The target is an acetyltransferase from the Mycobacteriales, and the sequence used here may be just one domain of it. The site is mostly a run of beta strands and their connecting loops, with an acidic patch on one side and an arginine, histidines and hydrophobic side chains on the other.

Target sequence: MTELTDKTGAPVQIARAGHTFTLEVEGEGAGLARFVERDDHRVFVHTEVEPAFEGRGLATMLIARASAATRADGRRIVALCPMVAAYLKKHHDFDDIVDRPTREIIDSLR

The starting binder is an antibody Fv: VH: QITLKESGPTLVKPTQTLTLTCTVSGFSLTKYNVNWIRQPPGKALEWLGVINHNGKTRYNAAFMSRLTITKDNSKNQVVLTMNNMDPVDTATYYCARGLSPVINIGLAYWGQGTLVTVSS VL: DIQMTQSPSSLSASVGDRVTITCKASQDVILALAWYQQKPGKAPKLLIYDADVRATGVPDRFSGSGYGTDFTFTISSLQPEDIATYFCQQYMKLPYTFGQGTKLEIK

Modelled complex:
Amino acid sequence: MTELTDKTGAPVQIARAGHTFTLEVEGEGAGLARFVERDDHRVFVHTEVEPAFEGRGLATMLIARASAATRADGRRIVALCPMVAAYLKKHHDFDDIVDRPTREIIDSLR
Amino acid sequence: QITLKESGPTLVKPTQTLTLTCTVSGFSLTKYNVNWIRQPPGKALEWLGVINHNGKTRYNAAFMSRLTITKDNSKNQVVLTMNNMDPVDTATYYCARGLSPVINIGLAYWGQGTLVTVSS
Amino acid sequence: DIQMTQSPSSLSASVGDRVTITCKASQDVILALAWYQQKPGKAPKLLIYDADVRATGVPDRFSGSGYGTDFTFTISSLQPEDIATYFCQQYMKLPYTFGQGTKLEIK
């Protein structure tokens, strides 16, 4: 397992509690990604990085680790939040498990 | 074992300043946020504010003008100060810690609470 | 501020009954919602967080569901020790806010 550091060399921790991946930098909360489970899909619905931590590659790290955890859990990814969608458009490591949102998924989240 | 305990006066006169101390055990104030919540008799819980692991505070705007939260990490103490108390401030006051170190995902640990009565 | 409205405000049920309490948020809280149990003279106890995740040590009969603004808390088979007031709470946006509570009694 590779230790995580941001662009400045600061230690980064990404963990899961419930339906939330949490992002910490040097023990300080820096962001999160929230998801719901629908059948075999992990549907990412909200992602944020605090303004003070922007520009350090943290959103990319958070989403990469959340995507890897989704694969490890045997689930597929649906990106309903813009930040995850943008990541998956640029990074193709997870293309094999990414699905388009179905009308059923979208309707369940109104 | 994680514990929080509120201490301070149980009777305060109108206009006086309330000072309550939350003493914590089983976790570090340098790693976890501590919240203050109150519950007027027979009414809903009201979130008052939080002091973060790094000492930054956030307050409910309804109380912001008269509320201060401070802490001493080495003494495991978080202190609530509320100025200009009024009979409507009669409530049980709680300190509580979240489930996650720095991101609130639910208040998993609560003190037993202390009833503060404000009357002349 | 996000207002949390619970329904019903009180209810009475028999041991073994399925009990359902609802909570409505005035704004989208996504899944940042918790349920608490509070017995008389005691602090609240966290039962459910992130809408449907049971806290450690919470019996299987307690469950939550919902997303966005509409949330449901269920006790699948009511037990005598479940007499309490139940509160929802959102933690999506400051100030954190609580429902007014639902008082549950046994018939």
């Amino acid at each position: 397992m590779t230790e995580l550091t941001d662009k400045t060399g600061a230690p980064v921790q990404i963990a899961r509690a419930g339906h939330t991946f949490t992002l910490e930098v040097e023990g300080e909360g820096a962001g999160l990604a929230r998801f719901v489970e629908r059948d075999d899909h992990r549907v990412f619905v909200h992602t944020e990085v605090e303004p003070a931590f922007e520009g350090r590659g943290l959103a990319t790290m958070l989403i990469a680790r959340a995507s890897a955890a989704t694969r490890a859990d045997g689930r597929r990814i649906v990106a309903l939040c813009p930040m995850v969608a943008a990541y998956l458009k640029k990074h193709h490591d997870f293309d094999d498990i990414v699905d388009r949102p179905t009308r059923e998924i979208i309707d369940s989240l109104r | 074992q994680i514990t929080l305990k509120e201490s301070g006066p149980t009777l305060v006169k109108p206009t006086q300043t309330l000072t309550l101390t939350c003493t914590v055990s089983g976790f570090s104030l340098t790693k976890y946020n501590v919240n203050w919540i109150r519950q007027p008799p027979g009414k809903a819980l009201e979130w008052l504010g939080v002091i973060n692991h790094n000492g930054k505070t956030r307050y409910n705007a309804a109380f912001m003008s008269r509320l201060t939260i401070t802490k001493d990490n080495s003494k495991n103490q978080v202190v609530l100060t509320m100025n200009n108390m009024d009979p409507v401030d009669t409530a049980t006051y709680y300190c509580a810690r979240g489930l996650s170190p720095v991101i609130n995902i639910g208040l998993a640990y609560w003190g037993q609470g202390t009833l503060v009565t404000v009357s002349s | 501020d996000i207002q949390m409205t619970q329904s019903p405000s009180s209810l009475s049920a028999s041991v073994g009954d399925r009990v359902t309490i609802t909570c409505k948020a005035s704004q989208d809280v996504i899944l940042a919602l918790a349920w608490y149990q509070q017995k008389p003279g005691k602090a609240p106890k966290l039962l459910i967080y992130d809408a449907d995740v049971r806290a450690t040590g919470v019996p299987d009969r307690f469950s939550g569901s919902g997303y966005g603004t509409d949330f449901t808390f269920t006790i699948s088979s009511l037990q005598p020790e479940d007499i309490a007031t139940y509160f929802c709470q959102q933690y999506m946006k400051l100030p954190y806010t609580f429902g007014q509570g639902t008082k549950l009694e046994i018939k």

Every structure and binding effect described here is a computed prediction, and none has been measured. Residues are numbered sequentially along each chain, not by an antibody scheme. Binder residues carry a VH or VL label, and unlabelled residues belong to the target. Each mutant is made from, and compared with, the best design so far, called the parent sequence.

The first mutant combines VH N54I/I103L with VL L31Y. In the starting design, VH N54 hydrogen-bonds to E28, VH I103 rests against T22 and L32, and VL L31 lies on H19 and R34. Following these swaps, the complex is predicted to be far less stable. No reliable structure emerges, so the contacts cannot say which swap is responsible.

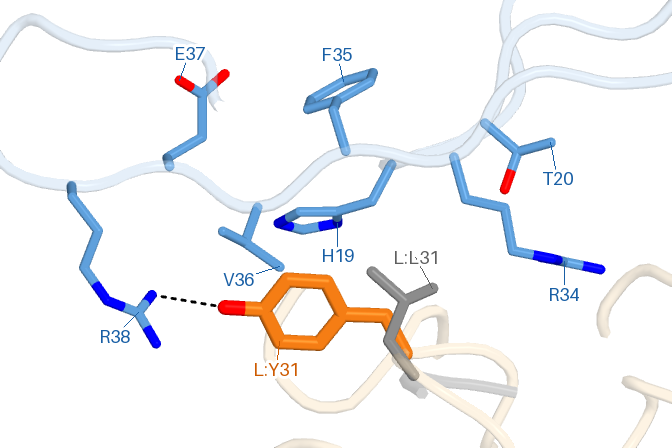
VL L31Y near H19, R34, F35 and V36, with the old side chain in gray, the new one in orange and target residues in blue. Here and below, any dashes link polar atoms that lie close in one sampled model; the text goes by what most predictions agree on, which may be fewer bonds.

VH V102I/I105P changes two positions in CDR-H3, where VH V102 sits against E24, E28 and G29, and VH I105 grazes A17, T20 and T22. Once the pair is introduced, the Fv is expected to become a far weaker binder. Its placement on the target is uncertain. Proline could distort the loop, or isoleucine could crowd the surface.

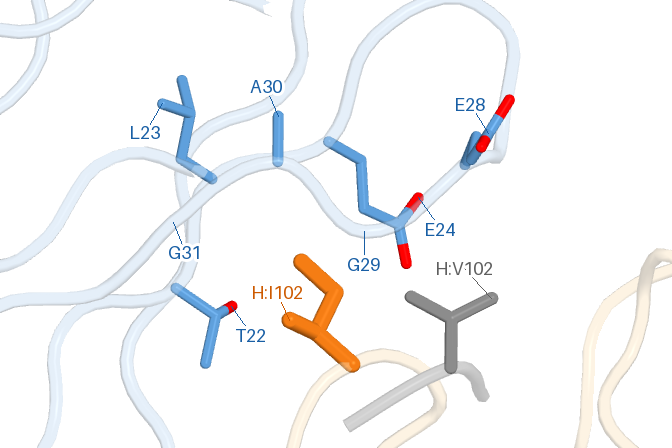
VH V102I beside T22, E24, E28 and G29.

Next come VH S100T and VL Y49F. The CDR-H3 serine has no lasting contact, and the framework tyrosine leans on G18. Judged against the parent sequence, the predicted effect on binding is an improvement, and both swaps are carried forward. VL F49 keeps the G18 contact, VH T100 just reaches A17, and VH I105 now settles against A17 too. A slightly more hydrophobic surface may suit this corner of the site, though neither swap is tested alone.

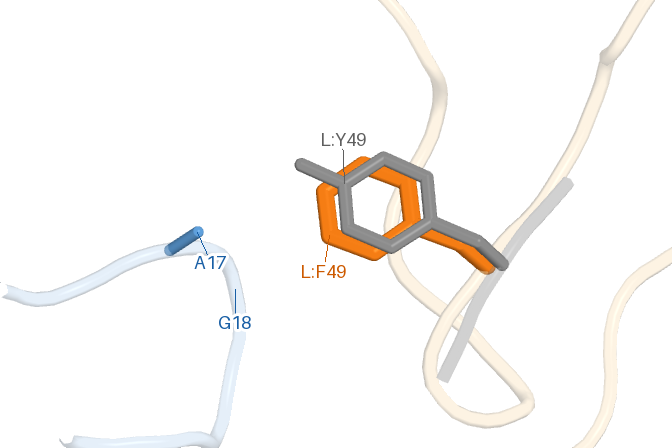
VL Y49F next to A17 and G18.

VH H53S replaces a CDR-H2 histidine that hydrogen-bonds to the backbone of G27 and presses against G27 and E28. The computed binding call is a gain, and serine joins the parent sequence. It keeps the backbone bond without the ring's packing, while VH K56 gains a salt bridge to E28. A smaller side chain probably lets the loop sit more comfortably against the target's acidic turn.

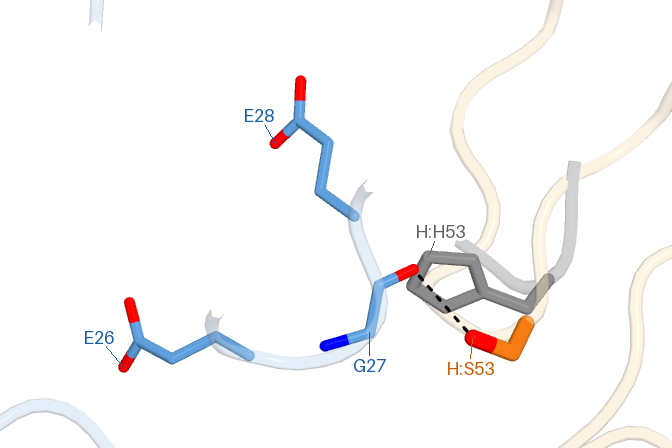
VH H53S beside E26, G27 and E28.

VH K31R with VL F49Y changes a CDR-H1 lysine that has no regular partner and restores the hydroxyl to the ring lying on G18. Swapping these in is predicted to leave an about equally good binder, so the parent sequence stands. VH R31 forms a salt bridge with E24, VL Y49 still covers G18, and VH V102 shifts from G27 to G29. An exposed salt bridge often earns little, because both charges must give up water to form it, and that may be the case here.

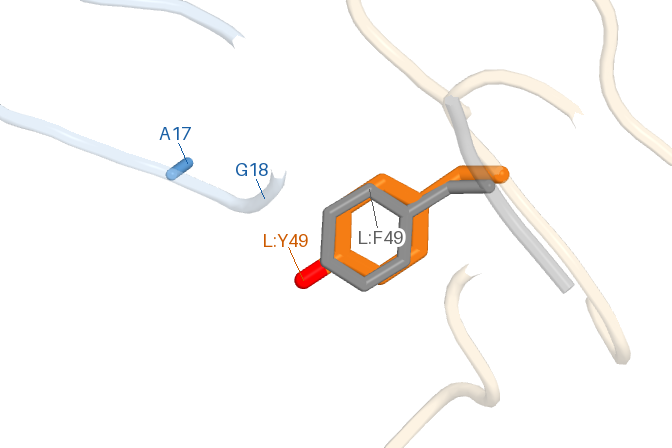
VL F49Y next to A17 and G18.

Another mutant joins VH N54S to VL L31F/Y91D. In the parent sequence, VH N54 only brushes E28, VL L31 lies on H19 and R34, and VL Y91 in CDR-L3 grazes R34. Following these swaps, the modelled complex is far less stable.

Locally the new contacts look attractive: VL F31 extends to F35 and V36, VL D91 forms a salt bridge with R34, and VH S54 still brushes E28. But CDR-H3 loses its packing against A17, G27 and G29, picking up L32 instead. The VL changes may shift how the whole Fv sits.

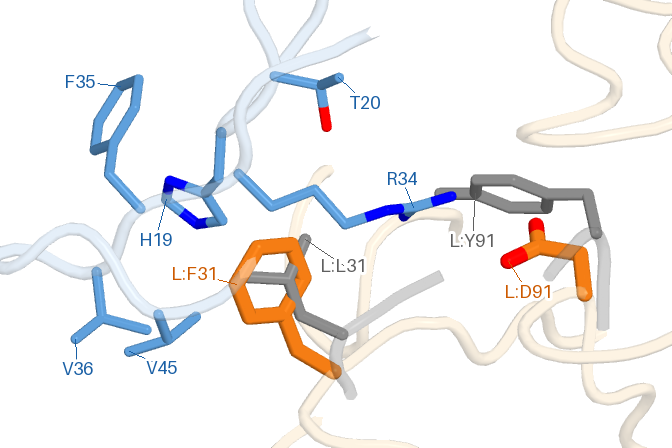
VL L31F/Y91D among H19, R34, F35 and V36.

VH K56R alters only the CDR-H2 lysine that pairs with E28. With arginine introduced, the Fv is predicted to bind neither more tightly nor more weakly, and lysine stays. Arginine makes the same salt bridge, which suggests that either positive side chain serves.

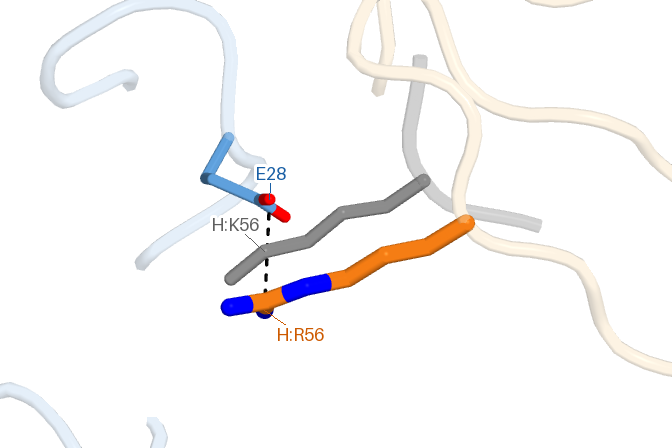
VH K56R facing E28.

VH N54G/I103L/I105V changes the asparagine that skims E28, the isoleucine on T22 and G29, and the isoleucine on A17 and T20. The computed effect on binding is about neutral, and the swaps are not kept.

The contacts nonetheless move considerably. VH G54 skims E28, VH L103 lightly meets L32 and E50, and VH V105 just reaches R34. CDR-H2 loses its G27 bond and E28 salt bridge, and VH V102 leaves E24. In apparent compensation, VH T100 meets T22, VL F49 meets A17, and the backbone of VH N104 hydrogen-bonds to R34.

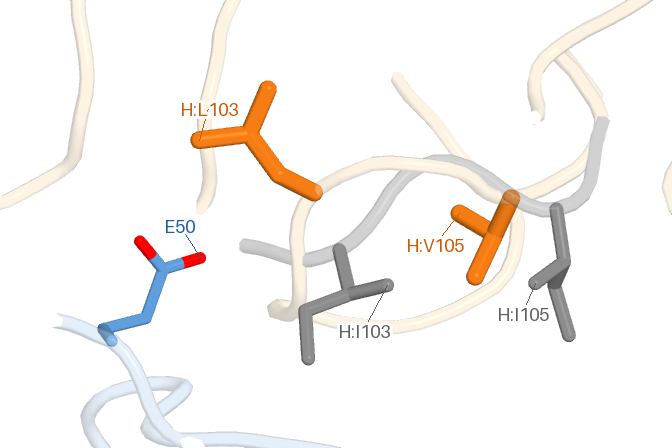
VH I103L/I105V near E50, with the old binder laid onto the new pose.

VH N54K/K56Y with VL F49T acts on three contacts: the asparagine's light touch on E28, the lysine's salt bridge to it, and the ring over G18. The predicted binding call is a large loss. VH K54 lies against E28 without forming a salt bridge, VH Y56 hardly reaches it, and VL T49 has no consistent contact. Giving up both the charge pair and the aromatic packing, with little in return, is a plausible cause.

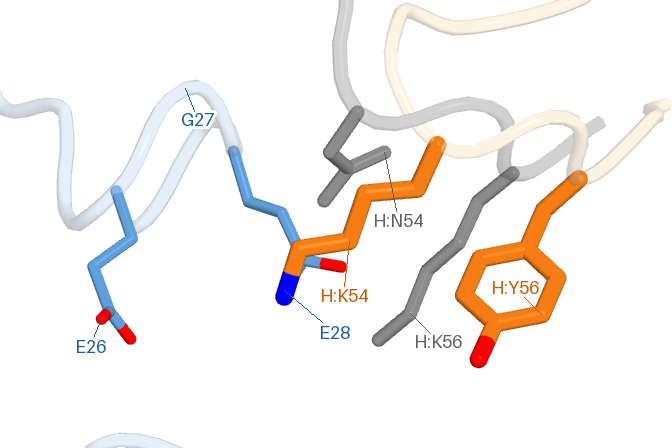
VH N54K/K56Y beside E26, G27 and E28.

VH S53G removes the side chain that hydrogen-bonds to the backbone of G27. Swapping in glycine is expected to leave an equally good binder, and the parent sequence keeps its serine. VH G53 makes no steady contact, and VH V102 also comes off G27. The hydrogen bond seems dispensable, so serine's advantage over histidine probably lies in its size.

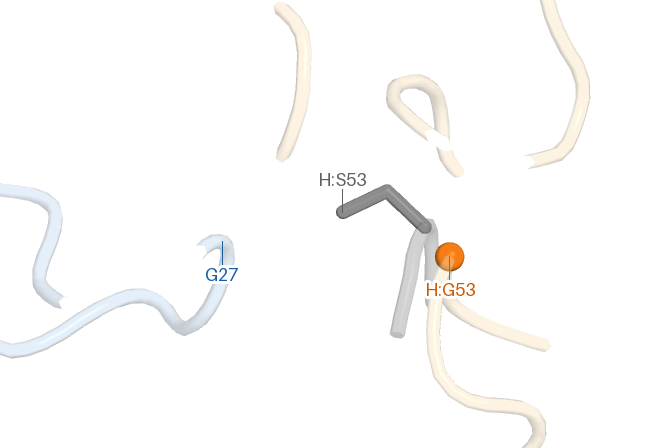
VH S53G next to G27.

VH S53L with VL A32N replaces that same G27-bonded serine, along with a CDR-L1 alanine that grazes R34. Following these swaps, the complex is predicted to be far less stable. No dependable binding geometry is found. Leucine would add bulk where small residues do well, although the asparagine could also be at fault.

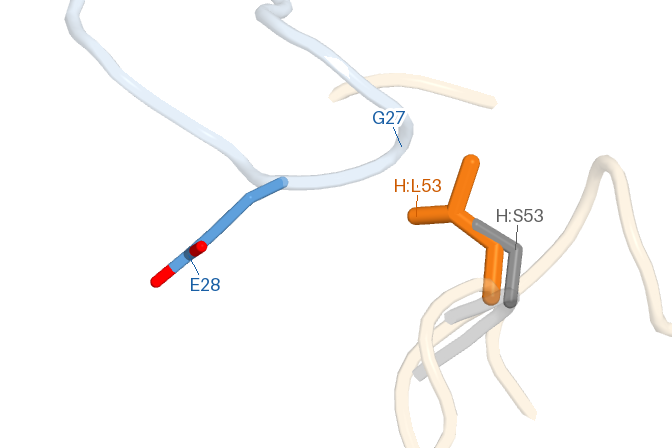
VH S53L near G27 and E28, with the mutant laid onto the earlier design's pose.

VH I103A with VL D52P trims the isoleucine resting on T22 and G29 and replaces the CDR-L2 aspartate that hydrogen-bonds to H19. Once both are introduced, the Fv becomes a far weaker binder in the prediction, and it cannot be placed with confidence. Alanine offers less surface for packing, while proline cannot make the aspartate's bond and may strain its loop. Either could matter.

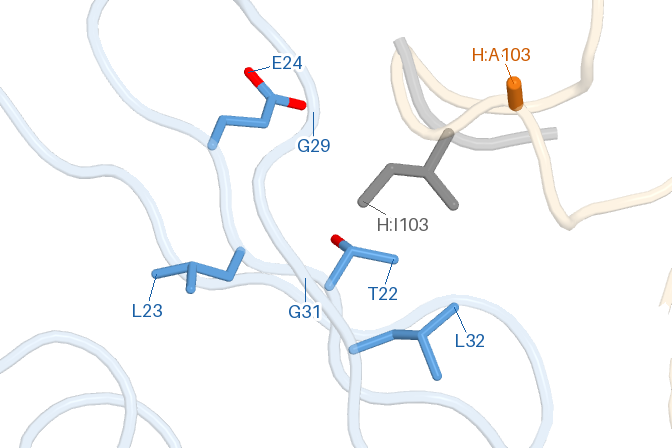
VH I103A among T22, E24, G29 and L32.

VL F49Y/D52T/V53L concentrates on one target loop, where VL F49 covers G18, VL D52 bonds to H19, and VL V53 touches both. Against the parent sequence, the predicted effect is a large reduction in binding, with no trustworthy structure to inspect. Tyrosine has already been tolerated at VL position 49, so suspicion falls on the two CDR-L2 swaps.

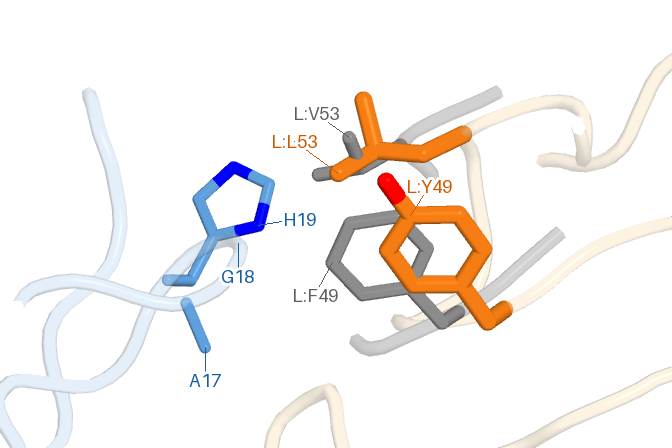
VL F49Y/V53L beside A17, G18 and H19.

VH S53G/K56R with VL L31N revisits the serine bonded to G27 and the lysine paired with E28, and changes the CDR-L1 leucine lying on H19 and R34. The computed binding call is a gain, and all three swaps enter the parent sequence.

VL N31 hydrogen-bonds to the backbone of F35. VH G53 has no steady partner, but the loop around it is better connected: VH R56 holds the E28 salt bridge, VH N52 bonds to E28, and VH N54 bonds to the backbone of E26. VH V102 moves from G27 to G29. Each VH swap was neutral alone, which points to the asparagine or to the combination. A short amide is well suited to meeting the exposed backbone of a strand.

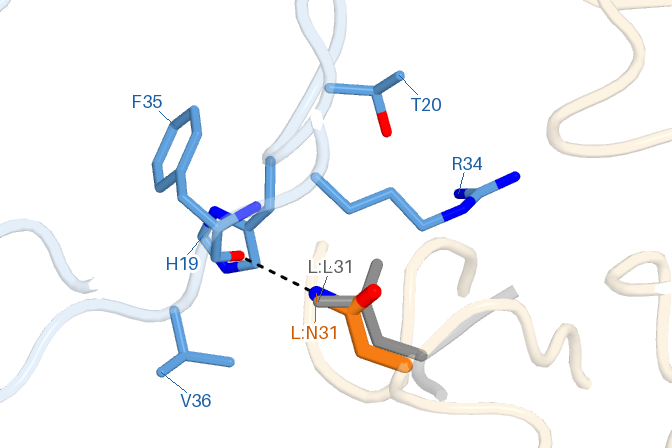
VL L31N near H19, R34, F35 and V36.

Next is VH N54Y/V102Q with VL N31Q. VH N54 now bonds to both E26 and E28, VH V102 sits against E24, E28 and G29, and VL N31 holds the F35 backbone. Swapping in these larger residues is predicted to leave a far weaker binder.

VH Y54 merely rests on E28, VL Q31 on V36, and VH Q102 on T22, E24 and G29. VH N52 and VH R56 lose their bonds to E28, and VH I103 leaves G29. The longer side chains still touch the target, but they seem to spoil the geometry that the polar bonds need.

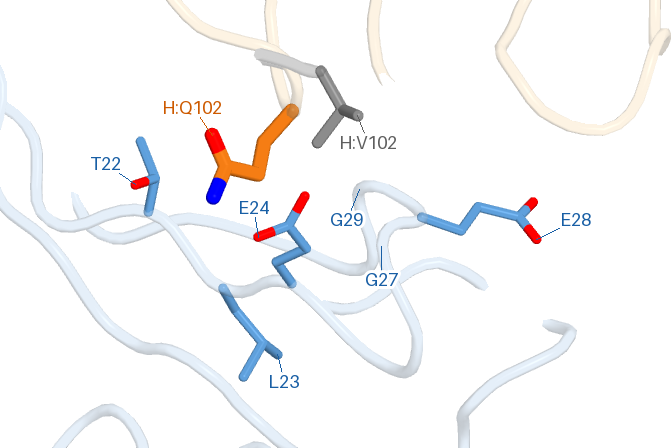
VH V102Q beside T22, E24, E28 and G29.

VH I105W with VL V53N/M92Y replaces the isoleucine on A17 and T20, the valine on G18 and H19, and the CDR-L3 methionine on H46. Following these swaps, the modelled complex is far less stable.

Each new residue keeps its neighbours, with VH W105 adding T22 and VL N53 hydrogen-bonding to H19, and further contacts appear at T22 and R34. Across the interface, however, VH N52 loses its bond to E28, VH N54 its bond to E26, and VH V102 its packing against E24. The added bulk may lever the Fv away from the acidic patch.

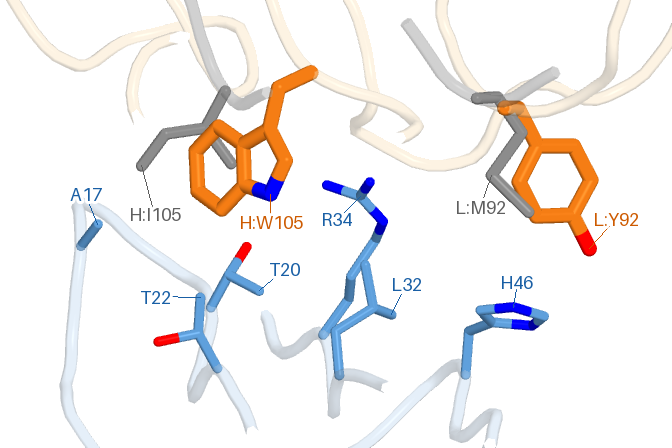
VH I105W and VL M92Y among A17, T20, T22, R34 and H46.

VH I105T puts a smaller, polar residue in place of the isoleucine on A17 and T20. Once it is introduced, the Fv is predicted to be neither a tighter nor a weaker binder, so isoleucine stays. Threonine makes no lasting contact, VH I103 leaves T22 and G29, and VH V102 leaves E24. Meanwhile VH T100 and VH V102 take up T22, and the VH N104 backbone bonds to R34. CDR-H3 appears to have another, comparably good arrangement.

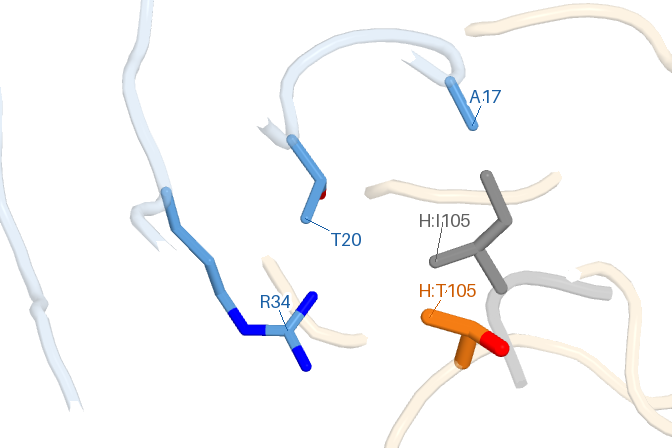
VH I105T near A17, T20 and R34.

VH K31R with VL M92L changes the unengaged CDR-H1 lysine and the methionine lying on H46. Judged against the parent sequence, the computed effect on binding is about neutral, and neither swap is kept. VH R31 hydrogen-bonds to Q13 and pairs with E24, while VL L92 leaves H46 and only grazes R34. A gain and a loss may cancel, or both changes may matter little.

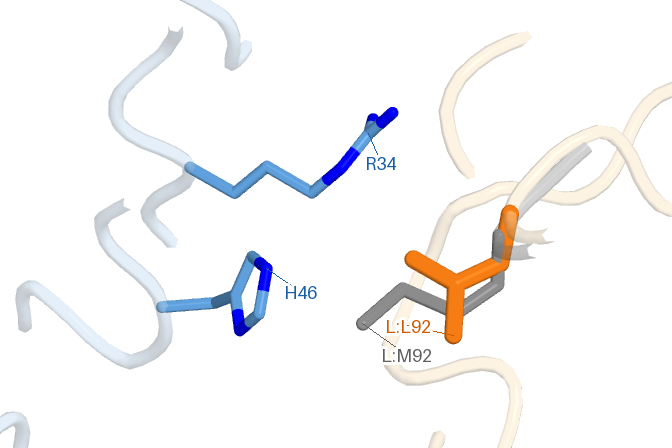
VL M92L beside R34 and H46.

The best design overall carries VH H53G/K56R/S100T and VL L31N/Y49F. It is predicted to bind far better than the starting Fv, and its interface is modelled with confidence.

Its sequence is: VH: QITLKESGPTLVKPTQTLTLTCTVSGFSLTKYNVNWIRQPPGKALEWLGVINGNGRTRYNAAFMSRLTITKDNSKNQVVLTMNNMDPVDTATYYCARGLTPVINIGLAYWGQGTLVTVSS VL: DIQMTQSPSSLSASVGDRVTITCKASQDVINALAWYQQKPGKAPKLLIFDADVRATGVPDRFSGSGYGTDFTFTISSLQPEDIATYFCQQYMKLPYTFGQGTKLEIK

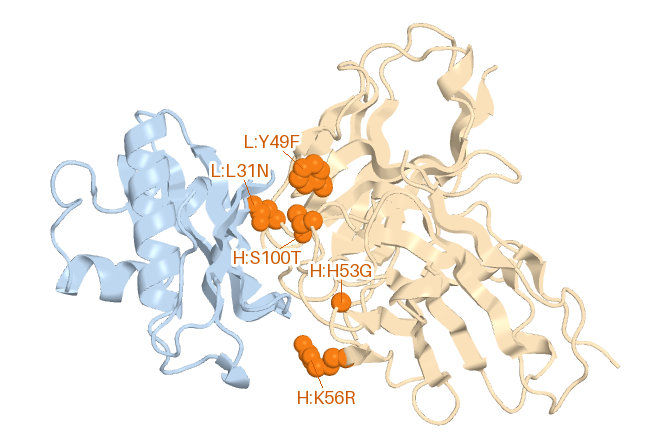
The whole final complex, with the target in pale blue, the binder in pale orange and the side chains that differ from the start as orange spheres.

At the acidic turn from E26 to E28, the predictions favor a compact, polar CDR-H2: asparagines at VH 52 and 54, serine or glycine at VH 53, and lysine or arginine at VH 56. Along the neighbouring strands they favor modest aliphatic side chains, with VH P101, VH V102, VH I103 and VH I105 covering the surface from A17 to G29. VH 105 also tolerates something smaller.

On the VL side, the favored design has an aromatic ring at VL 49 over G18, VL D52 and VL V53 against H19, and a short amide at VL 31 for the F35 backbone. VL D50 ties together H19, T20 and R34, while VL I30 and VL Y67 cover the patch formed by V36, V45, H46 and L109. Those three binder residues are never swapped, so their importance is inferred from contacts alone.

The predictions argue against extra bulk at VH 53, 54, 102 and 105 or VL 31, new prolines in the contact loops, and disturbing CDR-L2, although each warning comes from mutants with several swaps. An added salt bridge or a larger contact patch does not by itself improve predicted binding, so judge each swap by what happens across the whole interface.